The target is a PE domain-containing protein from Pseudonocardiaceae.

Target sequence: MAQLRDTGWQLTRLTGELTDLVALLAEHTGHHIQHPQGIICPADGATTEHLARACRELAALRHALDTAHTASRDYYTAISLLSPAGPDSLRPSP

Starting binder sequence: SIEEIIKKLEKLLKALKEVEEALKRIEKIFEEEYEELVKKKNKASEEEKKRIEEVLDELKELIEIFEVVRKRVEKYIRILEEIIKS

The predicted pose of the binder on its target:
Amino acid sequence: MAQLRDTGWQLTRLTGELTDLVALLAEHTGHHIQHPQGIICPADGATTEHLARACRELAALRHALDTAHTASRDYYTAISLLSPAGPDSLRPSP
Amino acid sequence: SIEEIIKKLEKLLKALKEVEEALKRIEKIFEEEYEELVKKKNKASEEEKKRIEEVLDELKELIEIFEVVRKRVEKYIRILEEIIKS
């Protein structure tokens, strides 16, 4: 029981932290590469294609992480209801 | 109920597998770009080499971060699969 709850807590933290990291990476990648000032990127078609694919896959990853985070919170809430109850320890939100 | 918890675990497992697959696709994209930039560096002027090397360092760091993340996700997938079987 404690191991099941700890697993849920760890996954909730992991998916939340990864969501924040991916959002930061998507912001920097999109802003930096979409400024065609000629600062860093060699301007060619292969780089433009890789950028477009990266943006799509980062969006897909953010969605998948959000789904996993919600699912891990739901699991953590459910397993926490099986522990010895202090009414004040229960979270109604997820 | 135990059945409700198992359903939530199955939903979580499915979501984590989608995360793993998305991470694999992103890693592949960055690895492909890394290889393209290495080829460009070998043909570039000295000034261009400097810029390309900076981007290569950033890509390598990103690839390593995504690899670490993917391995942690894979670990939890294995843990959840073992829990569901028990």

All structures and binding effects here are computed estimates that experiments would have to confirm.

## Candidate 1: Positions 36 and 51

The first mutations are E to D at position 36 and R to Q at position 51. The binder's E36 only grazes target H50, and its R51 has no steady partner.

With these introduced, predicted affinity holds steady. Neither replacement gains a contact, although binder E58 picks up a hydrogen bond to target H32. The starting sequence remains the working design.

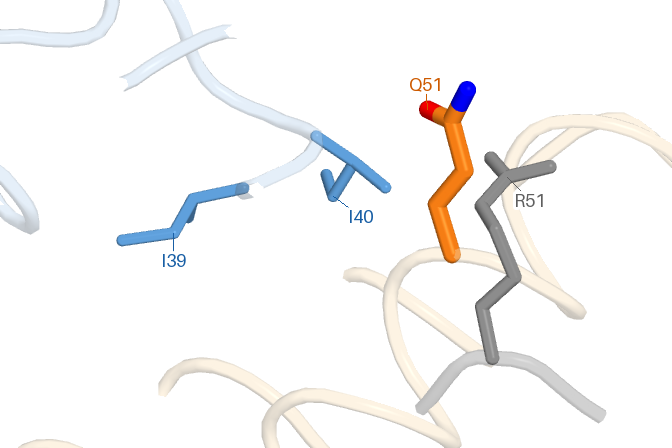
R to Q at position 51 near target I39 and I40, with the old side chain gray, the new one orange and target residues blue. These views use one predicted model apiece and draw its polar contacts as dashes; some don't hold up in repeat predictions, and the text doesn't count them.

## Candidate 2: Positions 18 and 37

Next come E to N at position 18 and L to M at position 37, which brush target A64 and P42, respectively.

The modelled interaction is essentially unaffected, and neither mutation is kept. Binder N18 still skims target A64, while the methionine lightly meets target C41 and T47. Both seem too peripheral to matter.

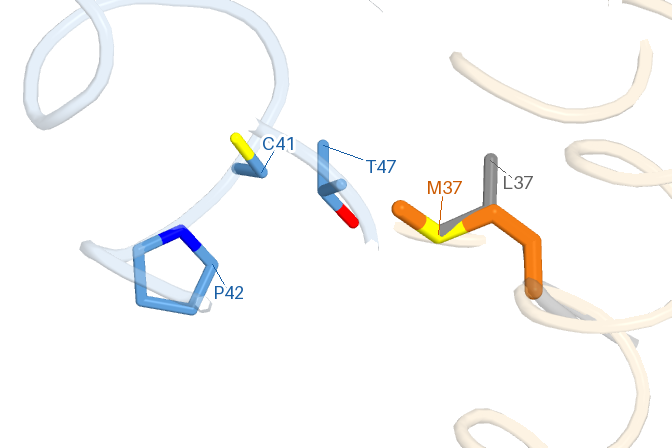
L to M at position 37, beside target C41, P42 and T47.

## Candidate 3: Positions 29 and 76

This candidate pairs I to A at position 29 with Y to N at position 76. The isoleucine rests against target H50, R53, A54 and E57, and the tyrosine against target L11 and L14.

According to the prediction, it binds far worse than the working design, so it is dropped. Binder N76 keeps the tyrosine's partners, but A29 only grazes target R53, and binder E33 loses its hydrogen bond to target T47. Alanine is probably too short to cover this patch.

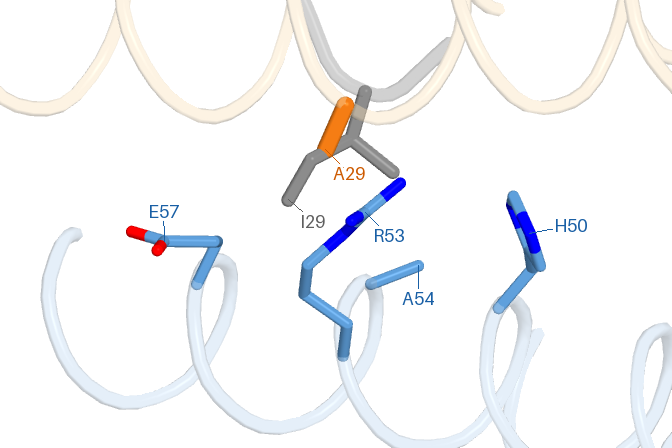
I to A at position 29, facing target H50, R53, A54 and E57.

## Candidate 4: Positions 26 and 76

Here I to E at position 26 joins Y to H at position 76. The isoleucine lies against target E57, L58 and L61, while the tyrosine covers target L11 and L14.

The pair greatly weakens the predicted association and is discarded. Binder E26 hydrogen-bonds to the backbone of target L58 but loses L61, and the histidine loses target L14. Binder E33's bond to target T47 also goes. Placing an acid among leucines and beside another acid is a likely cost.

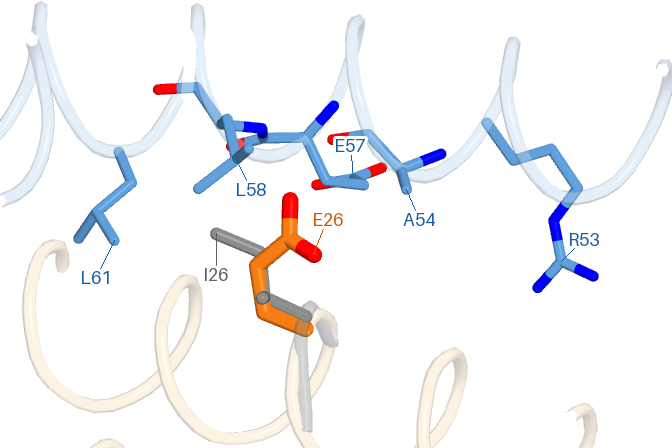
I to E at position 26, with target E57, L58 and L61.

## Candidate 5: Positions 12 and 16

The mutations are L to F at position 12, which contacts target A68, A71 and S72, and L to M at position 16, which contacts target L11.

The modelled complex is less stable, so the working design stands. Binder F12 additionally reaches target L11 and T15, while binder M16 trades target L11 for A68. More contact need not mean a better fit: the ring may sit awkwardly against those small residues.

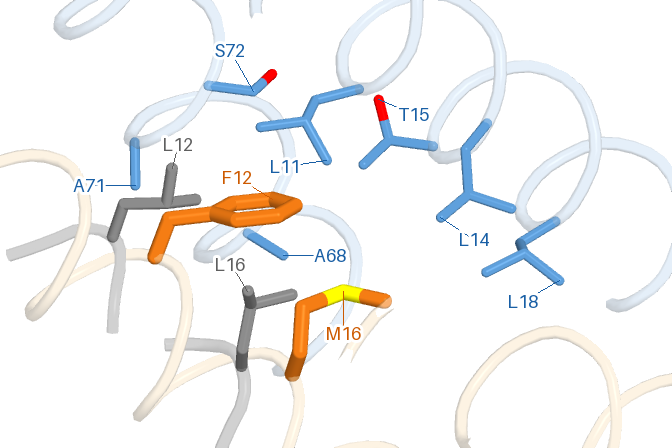
L to F at position 12 and L to M at position 16, among target L11, T15, A68, A71 and S72.

## Candidate 6: Positions 11 and 16

Now K to R at position 11 accompanies L to F at position 16. The lysine just reaches target A71, and the leucine leans on target L11.

Computed affinity stays about level, and neither is retained. Binder R11 and K8 form salt bridges with target D74, and binder F16 touches target L11, T15 and A68. Exposed salt bridges often add little because water competes for the charges, which may apply here.

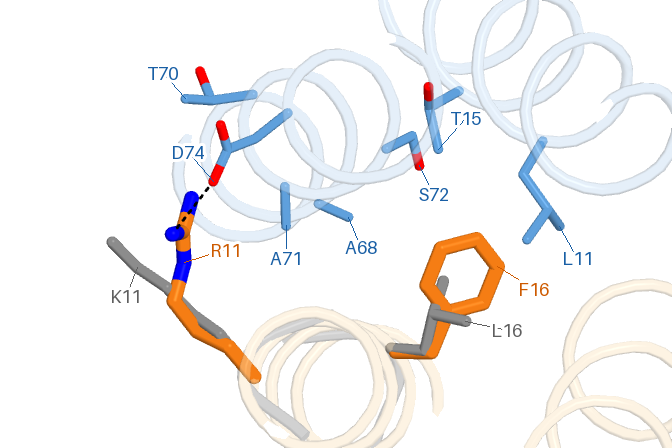
K to R at position 11 and L to F at position 16, with target L11, T15, A68 and D74.

## Candidate 7: Positions 33 and 51

This one combines E to R at position 33 with R to S at position 51. Binder E33 hydrogen-bonds to target T47 and H50, whereas binder R51 makes no lasting contact.

The predicted interaction is largely unaffected, leaving the working design unchanged. Binder R33 still bonds to target T47 and lies against H50, suggesting that this position does not need a negative charge.

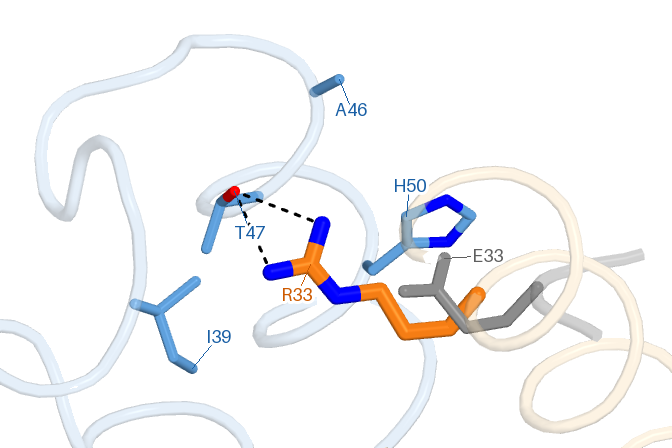
E to R at position 33, beside target T47 and H50.

## Candidate 8: Positions 12 and 37

L to F at position 12 returns, with L to H at position 37. The first leucine sits on target A68, A71 and S72, and the second skims target P42.

The candidate is predicted to bind worse than the working design and is set aside. Binder F12 adds target T15, the histidine finds no steady partner, and binder E33 loses its bond to target T47. Suspicion falls on the phenylalanine shared with candidate 5.

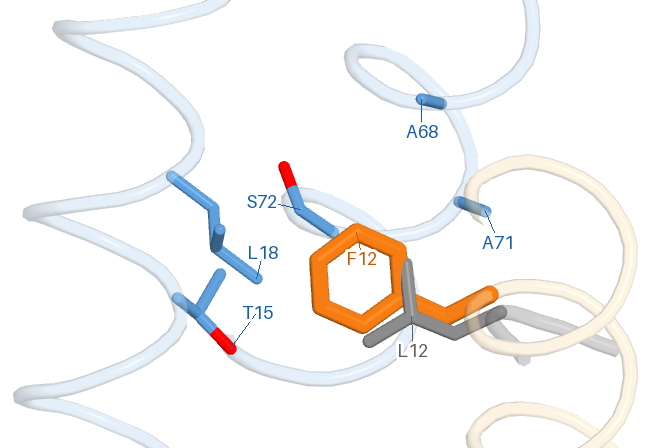
L to F at position 12 near target T15, A68, A71 and S72, with the old binder overlaid on the new pose.

## Candidate 9: Positions 22 and 76

The mutations are A to L at position 22, which touches target L61, and Y to M at position 76, over target L11 and L14.

Relative to the working design, the computed association is much weaker, and both are rejected. Binder L22 adds target A60 and binder M76 adds target T15, but the binder's R25 and I29 no longer nestle against target E57. The larger leucine may wedge the helices apart, though its effect is not isolated.

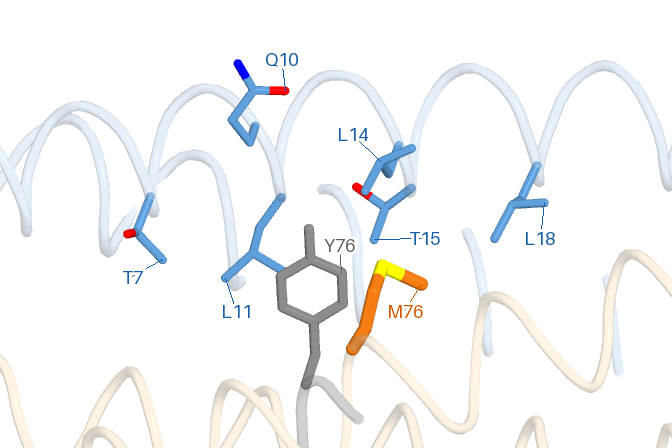
Y to M at position 76, with target L11, L14 and T15.

## Candidate 10: Positions 12 and 69

L to F at position 12 now comes with V to L at position 69. The original leucine meets target A68, A71 and S72, and the valine meets target L18.

The predicted complex is less stable, and the pair is dropped. Binder F12 adds target L11, and binder L69 shifts from target L18 to L21. F12 has now fared worse with three different companions, making it the likely cause.

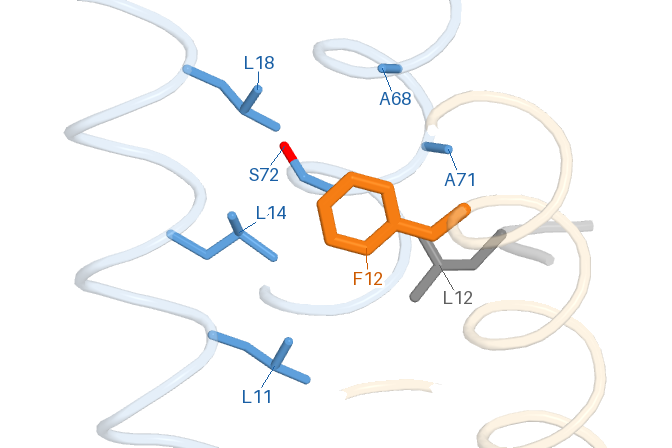
L to F at position 12, among target L11, A68, A71 and S72.

## Candidate 11: Positions 16 and 80

Both leucines replaced here contact target L11: L to M at position 16 and L to I at position 80.

With these in place, expected affinity holds steady, and the working design stays. Binder I80 keeps target L11, while binder M16 moves to target A68. These positions appear to tolerate similar hydrophobic side chains.

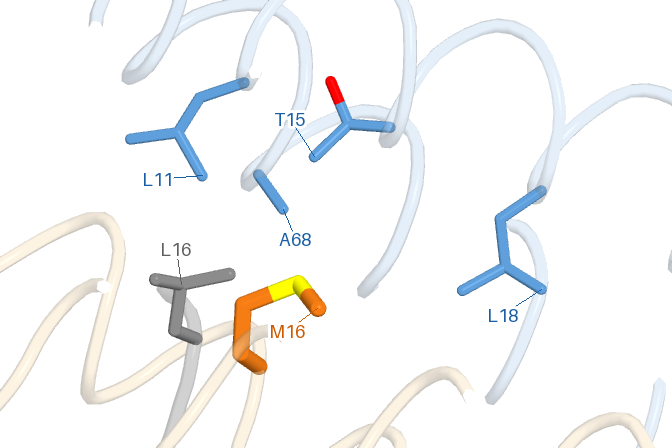
L to M at position 16, near target L11 and A68.

## Candidate 12: Positions 69 and 76

Next are V to A at position 69, against target L18, and Y to N at position 76, against target L11 and L14.

The modelled interaction is about the same, and neither is adopted. Binder A69 still reaches target L18, and binder N76 retains only target L11. Since asparagine is tolerated here, candidate 3's decline probably came mostly from position 29.

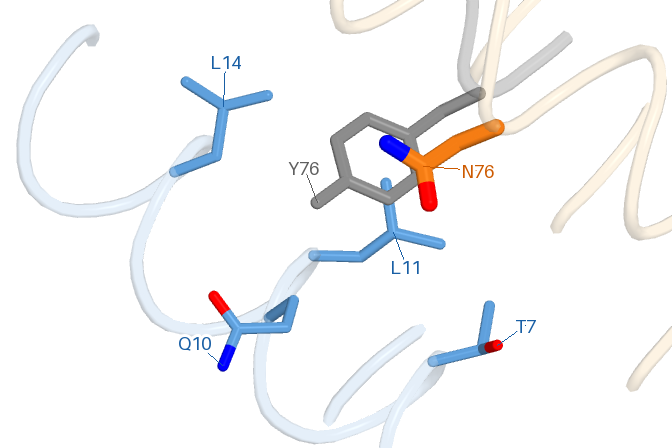
Y to N at position 76, with target Q10, L11 and L14.

## Candidate 13: Positions 29 and 76

I to A at position 29 is paired with Y to S at position 76. The isoleucine spans target H50, R53, A54 and E57, and the tyrosine meets target L11 and L14.

Predicted binding is far worse than for the working design, so the candidate is discarded. It cannot be placed reliably on the target, leaving no contacts to interpret, but the result fits a need for bulk at position 29.

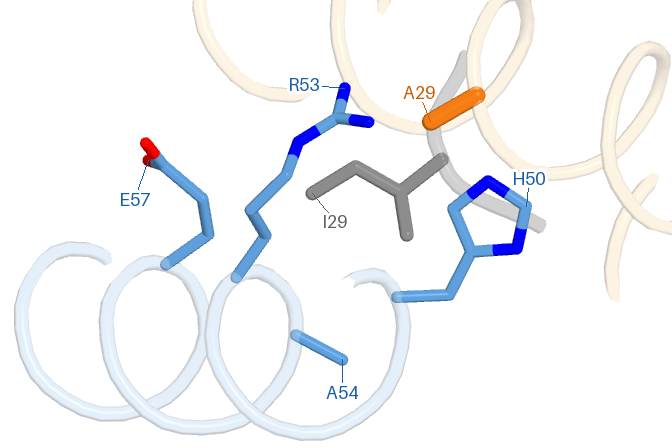
I to A at position 29 near target H50, R53, A54 and E57, with the candidate overlaid on the working design's pose.

## Candidate 14: Positions 18 and 33

This candidate carries E to L at position 18, which grazes target A64, and E to N at position 33, which hydrogen-bonds to target T47 and H50.

The mutations do not appreciably alter the predicted association and are not kept. Binder L18 stays marginal, while N33 touches target H50 without the former hydrogen bonds. Those bonds seem dispensable.

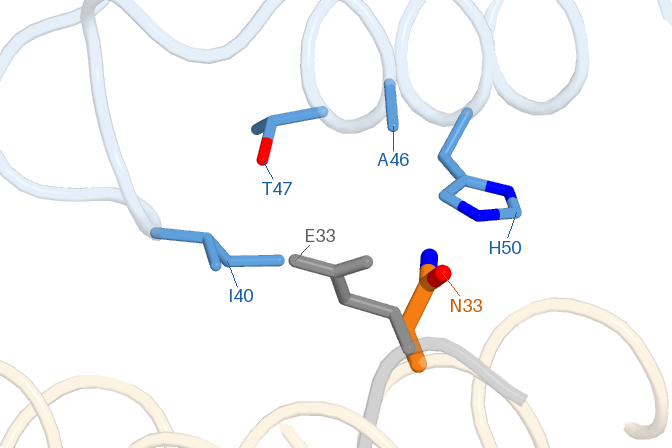
E to N at position 33, beside target T47 and H50.

## Candidate 15: Positions 32 and 36

The mutations are E to D at position 32 and E to H at position 36. Binder E32 forms a salt bridge with target R53, and binder E36 brushes target H50.

Following these changes, the modelled complex is more stable, and this becomes the working design. Binder D32 gives up the salt bridge, but H36 hydrogen-bonds to target D44 and rests against it and A46. Replacing an acid with a hydrogen-bond donor near target D44 plausibly helps, though neither mutation is tested alone.

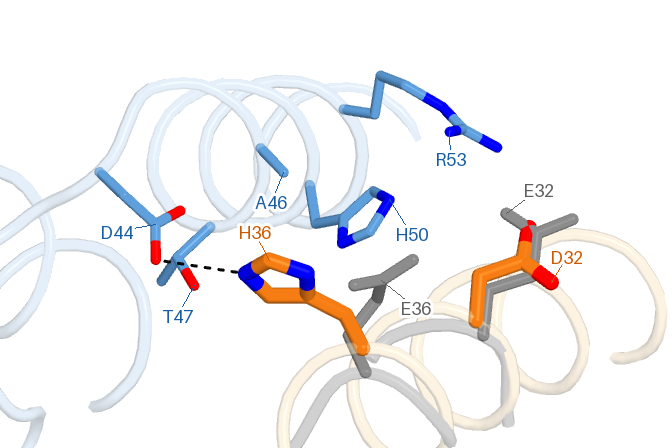
E to D at position 32 and E to H at position 36, with target D44, A46, H50 and R53.

## Candidate 16: Positions 33 and 69

On that background come E to F at position 33 and V to M at position 69. The glutamate hydrogen-bonds to target T47 and H50, and the valine touches target L18.

With both introduced, predicted affinity rises, and both are kept. Binder F33 lies against target T47, H50 and L51, while binder M69 spans target L18, L21 and V22. Binder H36 loses its bond to target D44 and now engages T47 and H50. Broader hydrophobic contact probably explains the gain, but either mutation could be responsible.

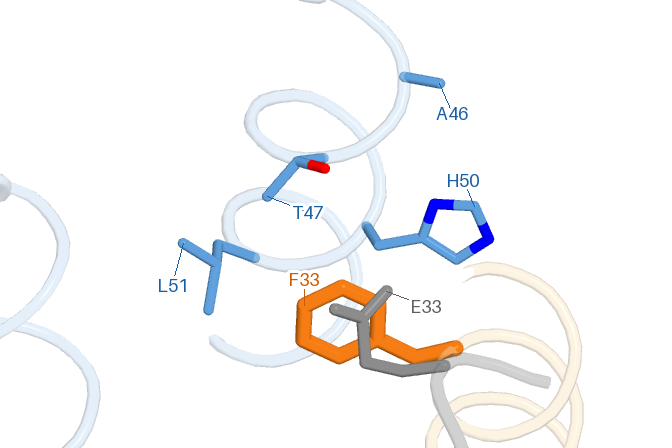
E to F at position 33, with target T47, H50 and L51.

## What the predictions favor

Candidate 16 is the best design overall. It carries D32, F33, H36 and M69, and is predicted to bind far better than the start.

Final binder sequence: SIEEIIKKLEKLLKALKEVEEALKRIEKIFEDFYEHLVKKKNKASEEEKKRIEEVLDELKELIEIFEVMRKRVEKYIRILEEIIKS

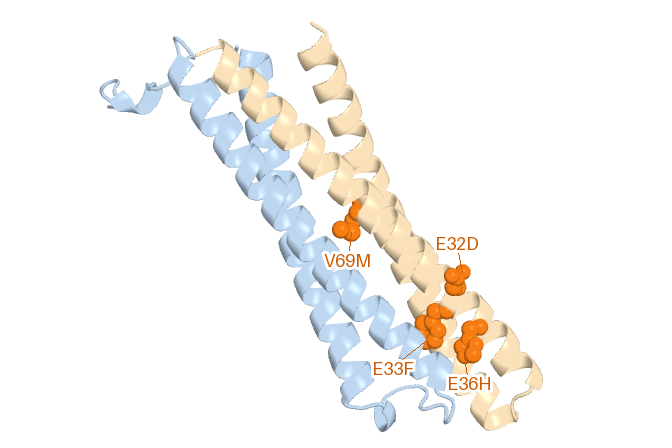
The final complex, with the target pale blue, the binder pale orange and the mutated side chains as orange spheres.

The predictions favor a largely hydrophobic face built from two binder helices. On the first, I5, L12, V19, I26 and I29 follow the target helix from L82 back to R53, while binder R25 pairs with target E57. On the second, L62, F66, M69, Y76 and L80 cover the target's stretch from L25 to L11. Of these, binder positions 5, 19, 25, 62 and 66 were never varied.

The preferred binder additions come in pairs: histidine at 36 with aspartate at 32, and an aromatic ring at 33 with a long, flexible hydrophobic side chain at 69. Positions 16 and 80 accept other hydrophobic residues, and 18 and 51 seem indifferent. Extra salt bridges to target D74 bring no evident gain.

Although every mutation had a companion, the predictions favor keeping leucine at binder position 12, a small residue at 22, and isoleucine at 26 and 29. They argue against phenylalanine at 12, alanine at 29 and, more tentatively, extra bulk at 22 or an acid at 26.